The target is a blue light sensor protein from the Stenotrophomonas maltophilia group, possibly a single domain of it, with the sequence: MPLHVLVYCSQAIPGLTFDQIDDLAKDAAAHNAIAGVTGVLLTDGKRSLQYLEGPEEGLALAYSRIINATSHLGVIELGRSEGGPRRFPYWSMRW

The starting binder is a nanobody (VHH) with the sequence: DVQLQASGGGSVQAGGSLRLSCVASQNNIFNYYAGWYRQVPGSQRERVALIDGSYIKYAGSVEGRFTISRDNAKNSIYLQMNNLKPEDSAVYYCRAINLGNYWGQGTQVTVSS

This is the structural model for those sequences.
Amino acid sequence: MPLHVLVYCSQAIPGLTFDQIDDLAKDAAAHNAIAGVTGVLLTDGKRSLQYLEGPEEGLALAYSRIINATSHLGVIELGRSEGGPRRFPYWSMRW
Amino acid sequence: DVQLQASGGGSVQAGGSLRLSCVASQNNIFNYYAGWYRQVPGSQRERVALIDGSYIKYAGSVEGRFTISRDNAKNSIYLQMNNLKPEDSAVYYCRAINLGNYWGQGTQVTVSS
């Protein structure tokens, strides 16, 4: 199965608490693990940049959650690729 | 609960055309990842056409003859099939991924020589 990559950015809605952000990250990690999706979410609490890698269908499930999420706005896909090596062994969030 | 209903199949002579339709029971189901697949008995289901966001892909065997399209106002996707060949005979299934993975029930396409 070829590895696919998807990169996007977004902006968090105002007023998310640390506990809400923590819960969102745990939920994302659980769904991404099941879908075979790894990568990294970089955030400063207002803006986010995410790199995702995995099988095509797993990325589609993950990204559909992202585009439907009410915790952020302005989701902009920055790029895609396929055929590269897996870069991240697991999904994580970094401040 | 999301249901996808495929229609538009039938019998046609080689060289003919058919247009398949698939309607979703809820809004926004086809707004991201949606496609058409086909299966002949005894074989694996194969992808024929895909909309993946703004990206459209076709199987090599149908490129130039088949066109996938989407109408979000009607909660529908379509497959226009031109210059049909006997090897296009199959059950055609629509699919969507949006928070879940949804499949239609299939519609039979039969192309005779």
């Amino acid at each position: 199965m070829p590895l696919h990559v998807l990169v996007y950015c977004s902006q968090a809605i105002p007023g998310l608490t640390f506990d809400q952000i923590d819960d969102l990250a745990k939920d994302a990690a659980a769904h991404n693990a099941i879908a075979g999706v790894t990568g990294v979410l970089l955030t400063d609490g207002k803006r986010s940049l995410q790199y995702l890698e995995g099988p095509e269908e797993g990325l589609a499930l993950a990204y559909s959650r992202i585009i439907n999420a009410t915790s952020h706005l302005g989701v902009i896909e920055l790029g895609r690729s396929e055929g590269g090596p897996r870069r991240f062994p697991y999904w994580s969030m970094r401040w | 609960d999301v249901q996808l209903q495929a229609s538009g199949g039938g019998s046609v002579q080689a060289g003919g055309s058919l247009r398949l339709s698939c309607v979703a029971s809820q809004n926004n189901i086809f707004n991201y990842y949606a496609g058409w697949y086909r299966q002949v008995p005894g074989s694996q289901r194969e992808r024929v056409a895909l909309i993946d966001g703004s990206y459209i892909k076709y199987a090599g065997s149908v490129e130039g003859r088949f066109t996938i399209s989407r109408d979000n106002a009607k909660n529908s996707i379509y497959l226009q099939m031109n210059n049909l060949k006997p090897e296009d005979s199959a059950v055609y299934y629509c699919r969507a991924i949006n928070l879940g993975n949804y499949w239609g029930q299939g519609t039979q396409v039969t192309v005779s020589s």

The site combines a helical surface of the target, running from E56 to N68, with the strand residues H4, L6, R80, S81 and E82. In the starting design, binder Y32 and Y33 in CDR1 rest on the helical surface, as do I97 and L99 in CDR3, while binder N98 hydrogen-bonds to target N68. Binder R47, D52 and R95 form salt bridges with target E56, R80 and E57, respectively. None of these binders has been made or assayed, and all structures and binding effects are predictions.

## Candidate 1: positions 32 and 52

With Y to L at position 32 and D to W at position 52, the binder is predicted to hold the target more firmly. In CDR2, D52 pairs with target R80 but sits near the like charge of E56. W52 instead lies against target E56, L59, A60 and R80, with a backbone hydrogen bond to R80. Binder L32 keeps target S64 and I67 but gives up A60 and Y63. Elsewhere, binder Y33 gains packing against target E56, and binder Y55 a hydrogen bond to target E82.

Relief of repulsion and a larger buried surface may explain the gain, although neither substitution is tested alone here. Both are carried forward in what is now the current lead.

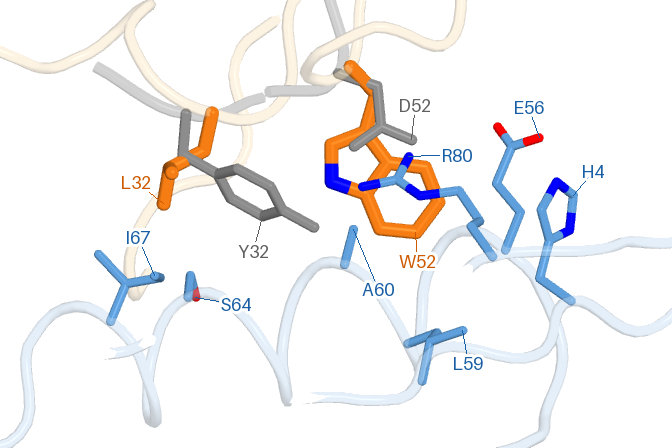
Y to L at position 32 and D to W at position 52, with old side chains gray, new ones orange and target residues, including E56, S64, I67 and R80, blue. In every panel, a dashed line is a polar contact in that particular model; the text goes by what most predictions agree on, which may be fewer bonds.

## Candidate 2: position 99

Consider L to E at position 99, which leaves predicted binding about the same. Glutamate preserves leucine's backbone hydrogen bond to target S64 and its contacts with R65 and N68, adding packing against S64 and a hydrogen bond to N68. The cost of desolvating a charge may offset these additions. The current lead keeps L99.

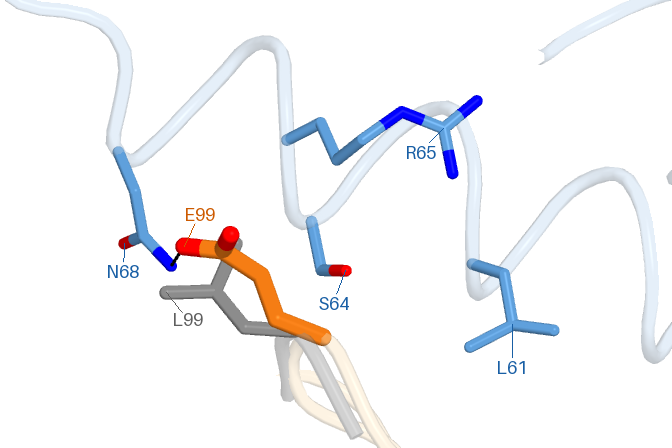
L to E at position 99, beside target L61, S64, R65 and N68.

## Candidate 3: positions 55 and 97

The binder is changed by Y to P at position 55 and I to E at position 97, and severe impairment of binding is predicted. In the current lead, Y55 meets target H4, R80 and E82, and I97 meets target E57, A60 and L61. The candidate cannot be placed reliably, so its contacts are unknown. Losing the aromatic ring and bringing an acid near target E57 could each contribute.

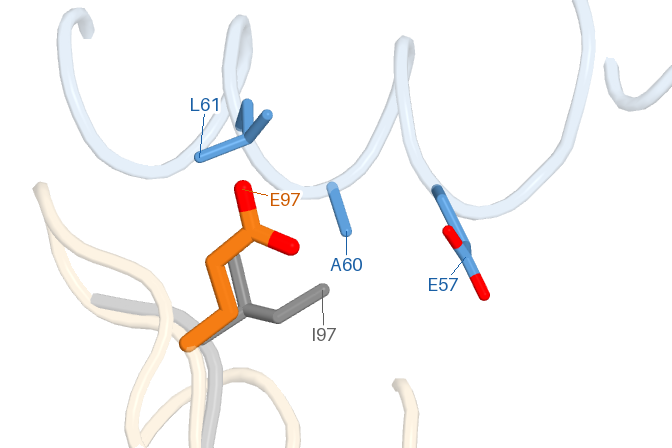
I to E at position 97, overlaid on the earlier design's pose, with target E57, A60 and L61.

## Candidate 4: position 99

With L to V at position 99, the binder is expected to grip the target less firmly. The backbone hydrogen bond to target S64 and the contact with N68 persist, but the contact with R65 is lost. Valine, shorter and branched at the beta carbon, probably lacks the necessary reach.

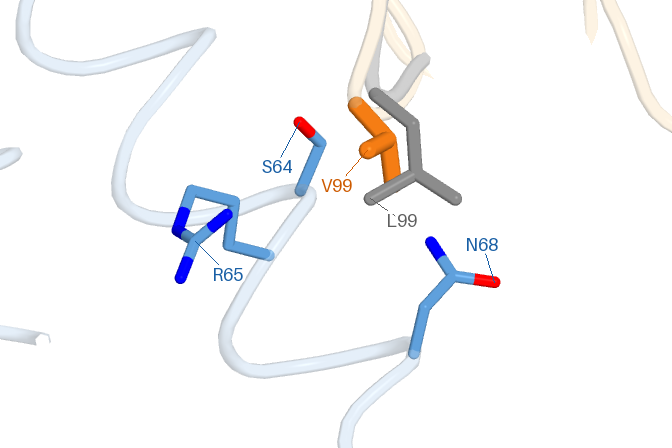
L to V at position 99, with target S64, R65 and N68.

## Candidate 5: position 97

The next substitution, I to V at position 97, weakens predicted binding. Valine still lies against target A60 and L61 but no longer reaches E57. That a single carbon matters suggests a close fit for isoleucine.

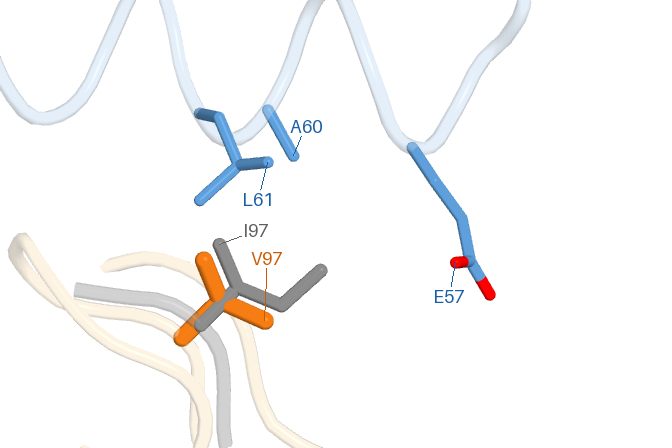
I to V at position 97, facing target E57, A60 and L61.

## Candidate 6: position 95

The binder receives R to Q at position 95, and the computed result is impaired binding. Arginine's salt bridge and packing with target E57 give way to a hydrogen bond, and binder W52 loses its backbone hydrogen bond to target R80. A neutral amide appears to be a poorer partner for this acid than a positive charge.

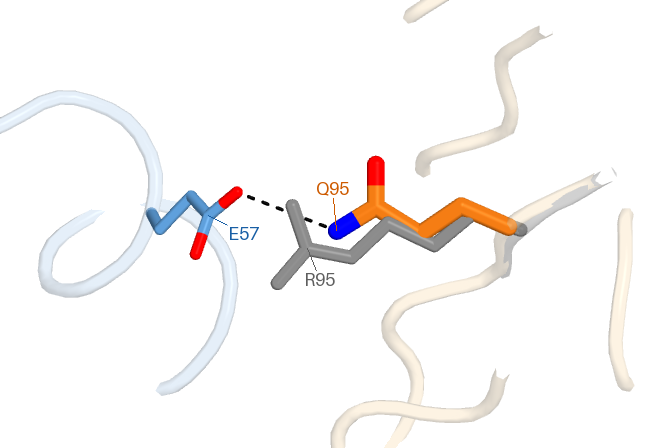
R to Q at position 95, opposite target E57.

## Candidate 7: position 99

With L to T at position 99, the modelled hold on the target is far weaker. Leucine's contacts with target S64, R65 and N68 are reduced to a backbone hydrogen bond to N68. Binder L32 moves from target S64 and I67 to Y63, and binder Y33 switches its hydrogen bond from target E56 to E57. A short, polar, beta-branched residue seems to let the interface slip.

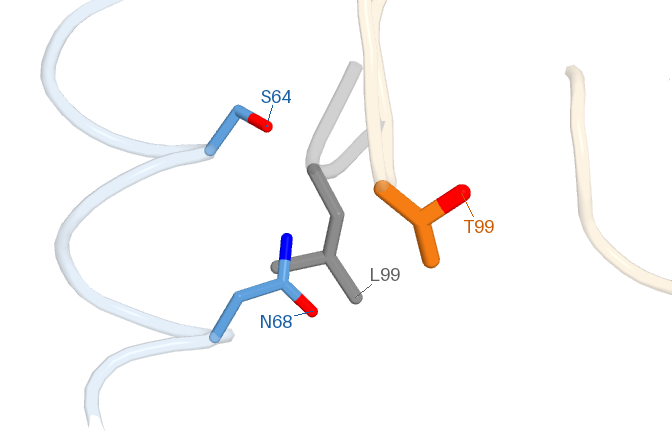
L to T at position 99, with the earlier binder overlaid on the new pose, near target S64 and N68.

## Candidate 8: positions 52 and 99

Consider W to R at position 52 with L to G at position 99, a pair that greatly weakens predicted binding. R52 forms a salt bridge with target E56, but loses tryptophan's contacts with L59 and A60 and brings a positive charge beside R80. G99 retains only the backbone hydrogen bond to target S64. Binder Y33 shifts from target E56 to E57, and binder Y55 loses its bond to target E82. Both substitutions remove nonpolar contact, and their effects cannot be separated.

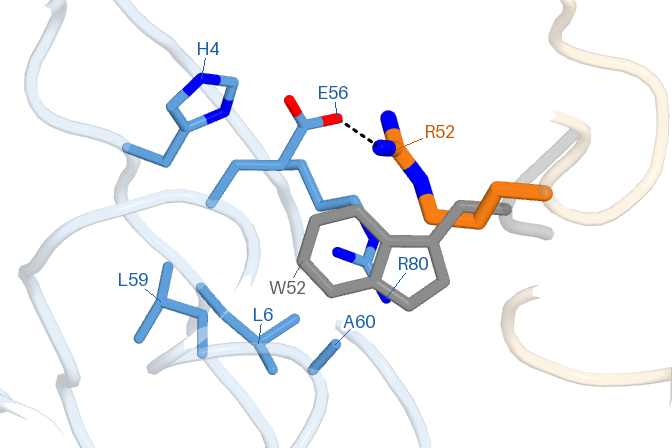
W to R at position 52, among target residues including E56, L59, A60 and R80.

## Candidate 9: position 55

The binder is changed by Y to W at position 55, and enhanced binding is predicted. Tyrosine at this CDR2 position rests on target H4 and R80 and hydrogen-bonds to E82. Tryptophan gives up that bond but spreads across H4, R80, S81 and E82. Broader coverage of the target strands probably outweighs the lost bond. W55 joins L32 and W52 in the current lead.

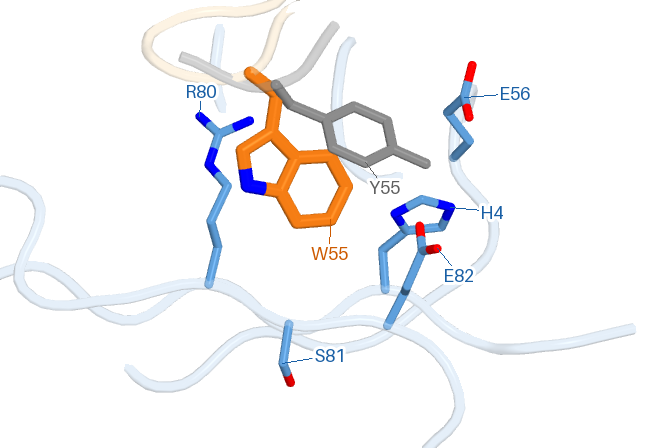
Y to W at position 55, with target H4, E56, R80, S81 and E82.

## Candidate 10: positions 53 and 101

With G to E at position 53 and N to H at position 101, the binder is predicted to hold far less firmly. In CDR2, G53 only grazes target R80, whereas E53 contacts and hydrogen-bonds to target Y63. In CDR3, H101 trades asparagine's hydrogen bond to target E57 for marginal contact with E57 and L61. Binder W52 loses contact with target E56, and binder W55 with target S81, so the pair may unseat the tryptophans.

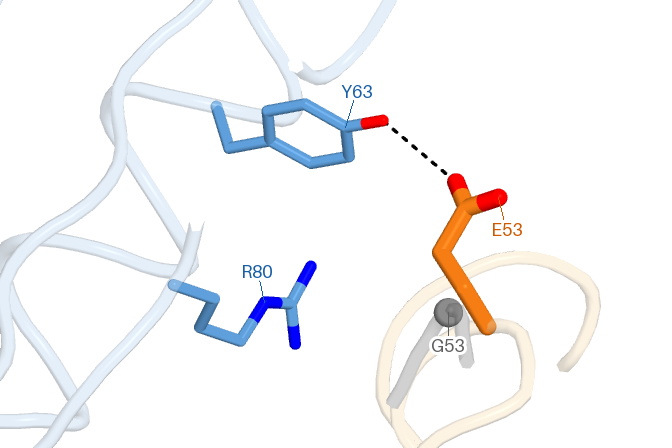
G to E at position 53, near target Y63 and R80.

## Candidate 11: positions 97 and 99

Next come I to E at position 97 and L to H at position 99, which together sharply reduce predicted binding. The original residues cover target E57, A60, L61, R65 and N68, and no dependable arrangement emerges for their replacements. As in candidate 3, repulsion between binder E97 and target E57 is plausible, but the accompanying substitution may also contribute.

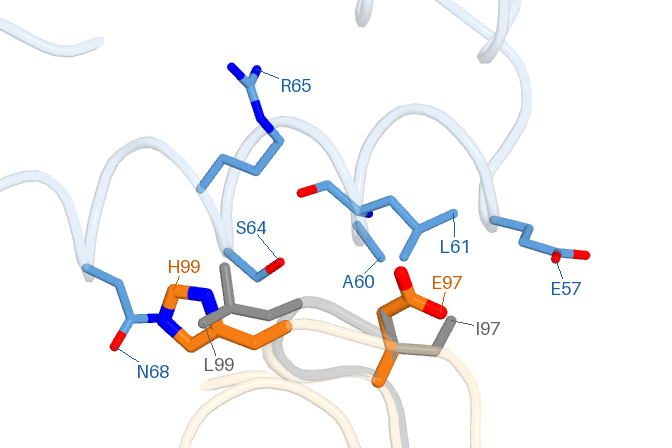
I to E at position 97 and L to H at position 99, overlaid on the earlier design's pose, with target residues including E57, L61, R65 and N68.

## Candidate 12: position 32

The binder receives L to W at position 32, and its computed binding declines. Tryptophan keeps leucine's contacts with target S64 and I67, adds A60 and Y63, and hydrogen-bonds to the A60 backbone. Binder W55, however, loses target H4. The local contacts do not explain the decline, though extra bulk may disturb the fit elsewhere.

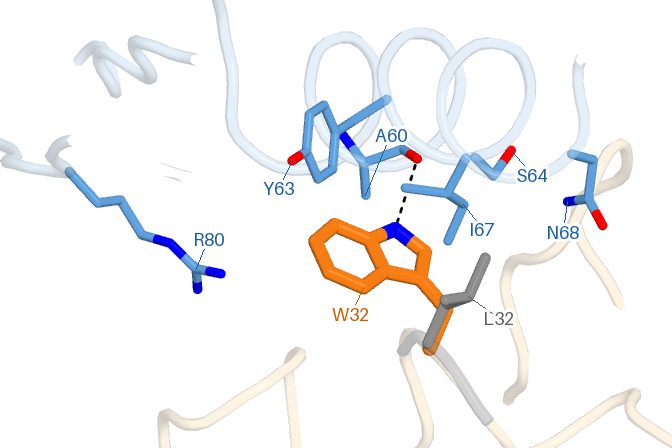
L to W at position 32, with target residues including A60, Y63, S64 and I67.

## Candidate 13: positions 32 and 98

With L to Y at position 32 and N to Q at position 98, the expected hold on the target is weaker. The restored tyrosine regains target A60 and Y63, and Q98 hydrogen-bonds to target N68 as asparagine does. Binder W55 again loses target H4. This echoes the large ring of candidate 12, although a cost from Q98 cannot be excluded.

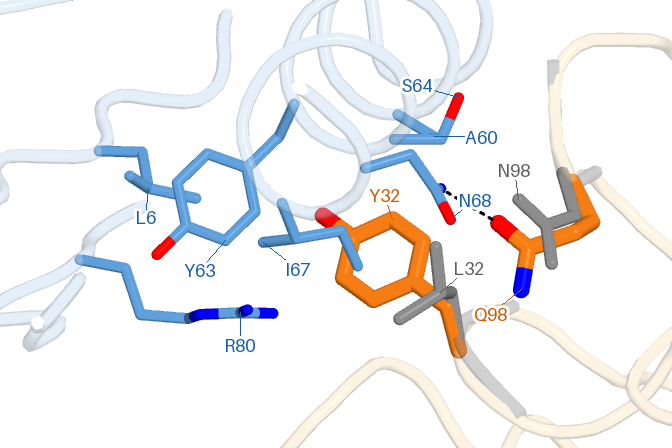
L to Y at position 32 and N to Q at position 98, with target residues including A60, Y63, I67 and N68.

## Candidate 14: positions 32 and 33

Consider L to H at position 32 with Y to I at position 33, which severely harms predicted binding. In the current lead, L32 meets target S64 and I67, while Y33 lies against target E56 and A60 and hydrogen-bonds to E56. Isoleucine's side chain cannot make that bond, but the modelled complex is too uncertain to establish a cause.

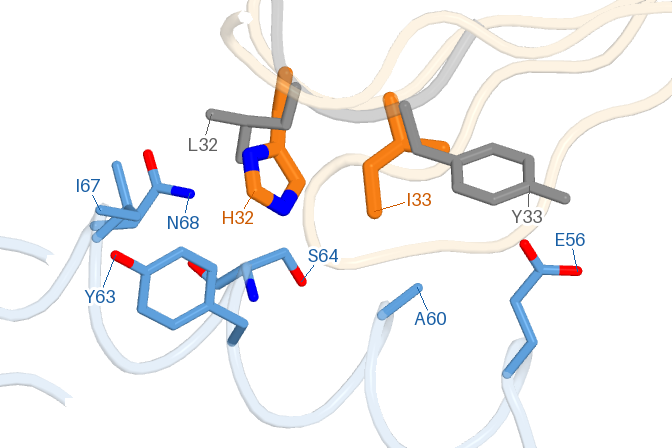
L to H at position 32 and Y to I at position 33, with target residues including E56, A60, S64 and I67.

## Candidate 15: position 52

The binder is changed by W to G at position 52, and a large loss of binding is predicted. In the current lead, W52 spans target H4, E56, L59, A60 and R80, whereas glycine makes no persistent contact. Binder W55 also loses target H4, S81 and E82. This isolated substitution suggests that W52 both fills the space between helix and strands and helps seat W55.

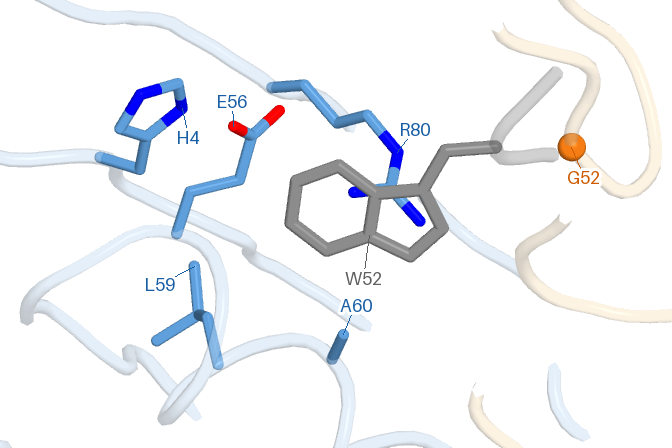
W to G at position 52, with target H4, E56, L59, A60 and R80.

## Candidate 16: positions 32 and 50

With L to F at position 32 and L to K at position 50, the modelled grip is much weaker. F32 keeps target S64 but loses I67. In CDR2, L50 only brushes target E56, while K50 lies against it and forms a salt bridge. Binder Y33 loses its hydrogen bond to that acid, and binder W52 and W55 both lose target H4. The new charge pair apparently cannot compensate.

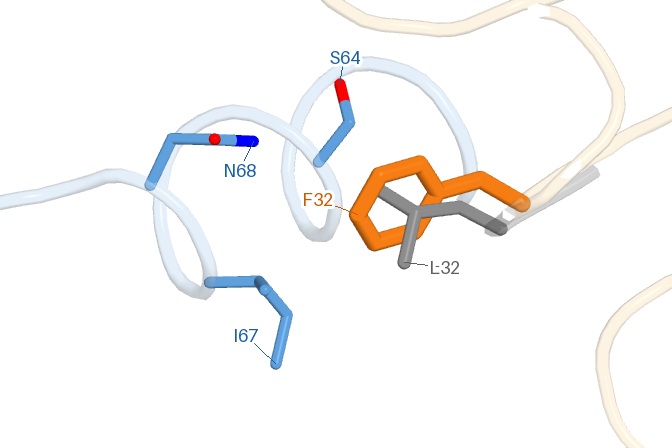
L to F at position 32, beside target S64, I67 and N68.

## Candidate 17: position 97

The next substitution, I to W at position 97, greatly reduces predicted binding. Isoleucine fits against target E57, A60 and L61, but the tryptophan variant has no trustworthy placement. The ring is probably too large for a space that valine appears to underfill.

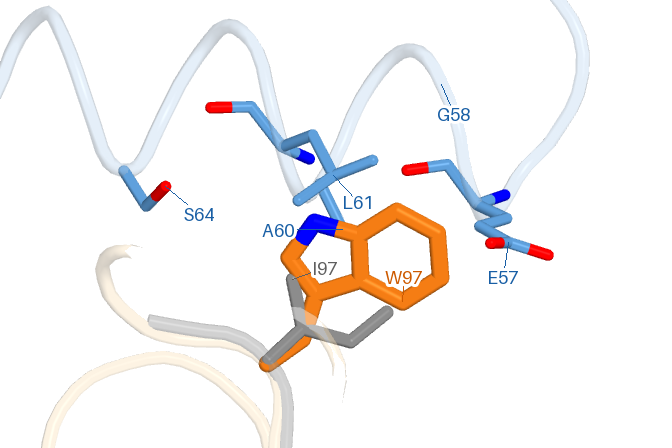
I to W at position 97, overlaid on the earlier design's pose, with target E57, G58, A60, L61 and S64.

## Candidate 18: position 50

The binder receives L to R at position 50, and the computed result is severely impaired binding. Arginine turns a glancing contact with target E56 into packing and a salt bridge. Binder Y33 moves from target E56 to E57, and binder W52 loses target H4. As with lysine in candidate 16, a long cation here seems to compete with Y33 for an acid that is already engaged.

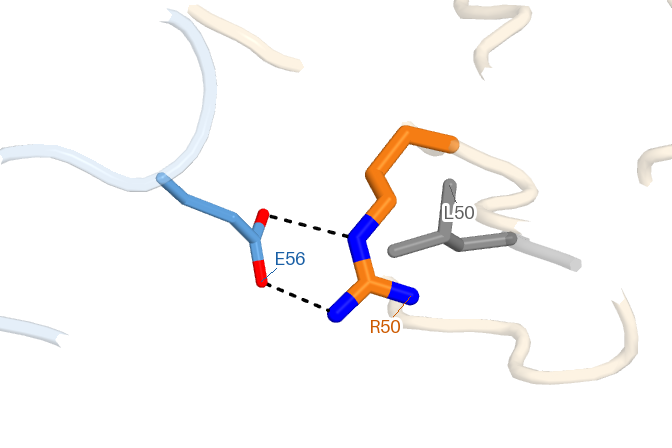
L to R at position 50, next to target E56.

## Candidate 19: position 101

With N to Y at position 101, the binder is predicted to hold the target more firmly. Asparagine's hydrogen bond to target E57 is replaced by packing against E57 and L61. Binder Y37 in the framework gains a hydrogen bond to target E57, although binder W52 loses target H4. Tyrosine probably covers surface that the smaller histidine of candidate 10 only skims. Y101 enters the current lead.

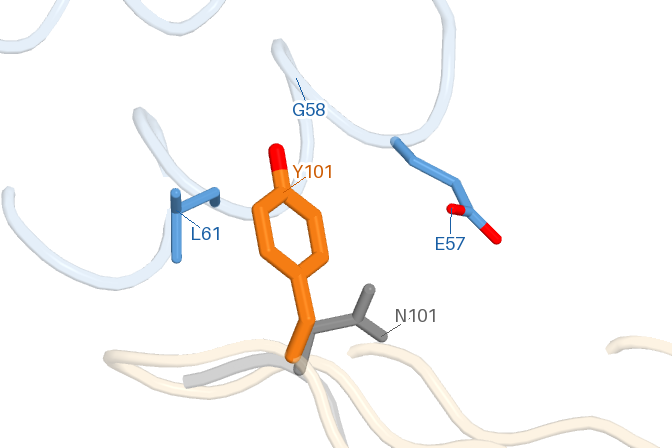
N to Y at position 101, with target E57, G58 and L61.

## The resulting design

Candidate 19 is the best design overall, differing from the start by L32, W52, W55 and Y101. Its predicted binding is far better than that of the starting nanobody, and its interface is modelled with confidence.

Its sequence is: DVQLQASGGGSVQAGGSLRLSCVASQNNIFNLYAGWYRQVPGSQRERVALIWGSWIKYAGSVEGRFTISRDNAKNSIYLQMNNLKPEDSAVYYCRAINLGYYWGQGTQVTVSS

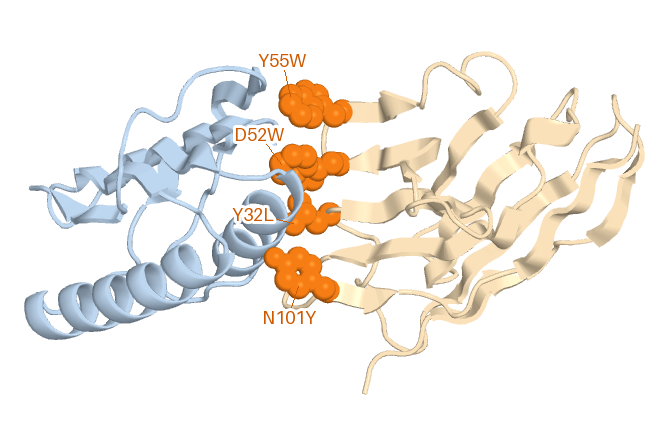
The whole final complex, with the target pale blue, the binder pale orange and side chains that differ from the start as orange spheres.

The predictions favor broad aromatic side chains at three binder positions: W52 between the target's helix and strands, W55 over target H4 and R80 to E82, and Y101 against target E57 and L61. Along the helix they favor medium-sized aliphatic residues, with binder L32 on target S64 and I67, and binder I97 on target E57, A60 and L61. Binder position 99 appears to need enough reach for target R65 and N68, which leucine and glutamate supply about equally well.

In the favored polar arrangement, target E56 pairs with binder R47 and Y33, and target E57 with binder R95 and Y37. Binder K57 forms a salt bridge with target E82, and binder N98 a hydrogen bond with target N68. Of these binder residues, only R95 is varied alone, and arginine is preferred to glutamine.

The predictions disfavor large rings at binder position 32, added positive charge at 50, loss of the tryptophan at 52, a smaller, much larger or probably acidic residue at 97, and short beta-branched residues at 99. On this surface, a new salt bridge or hydrogen bond is not expected to help when it displaces contacts already in place.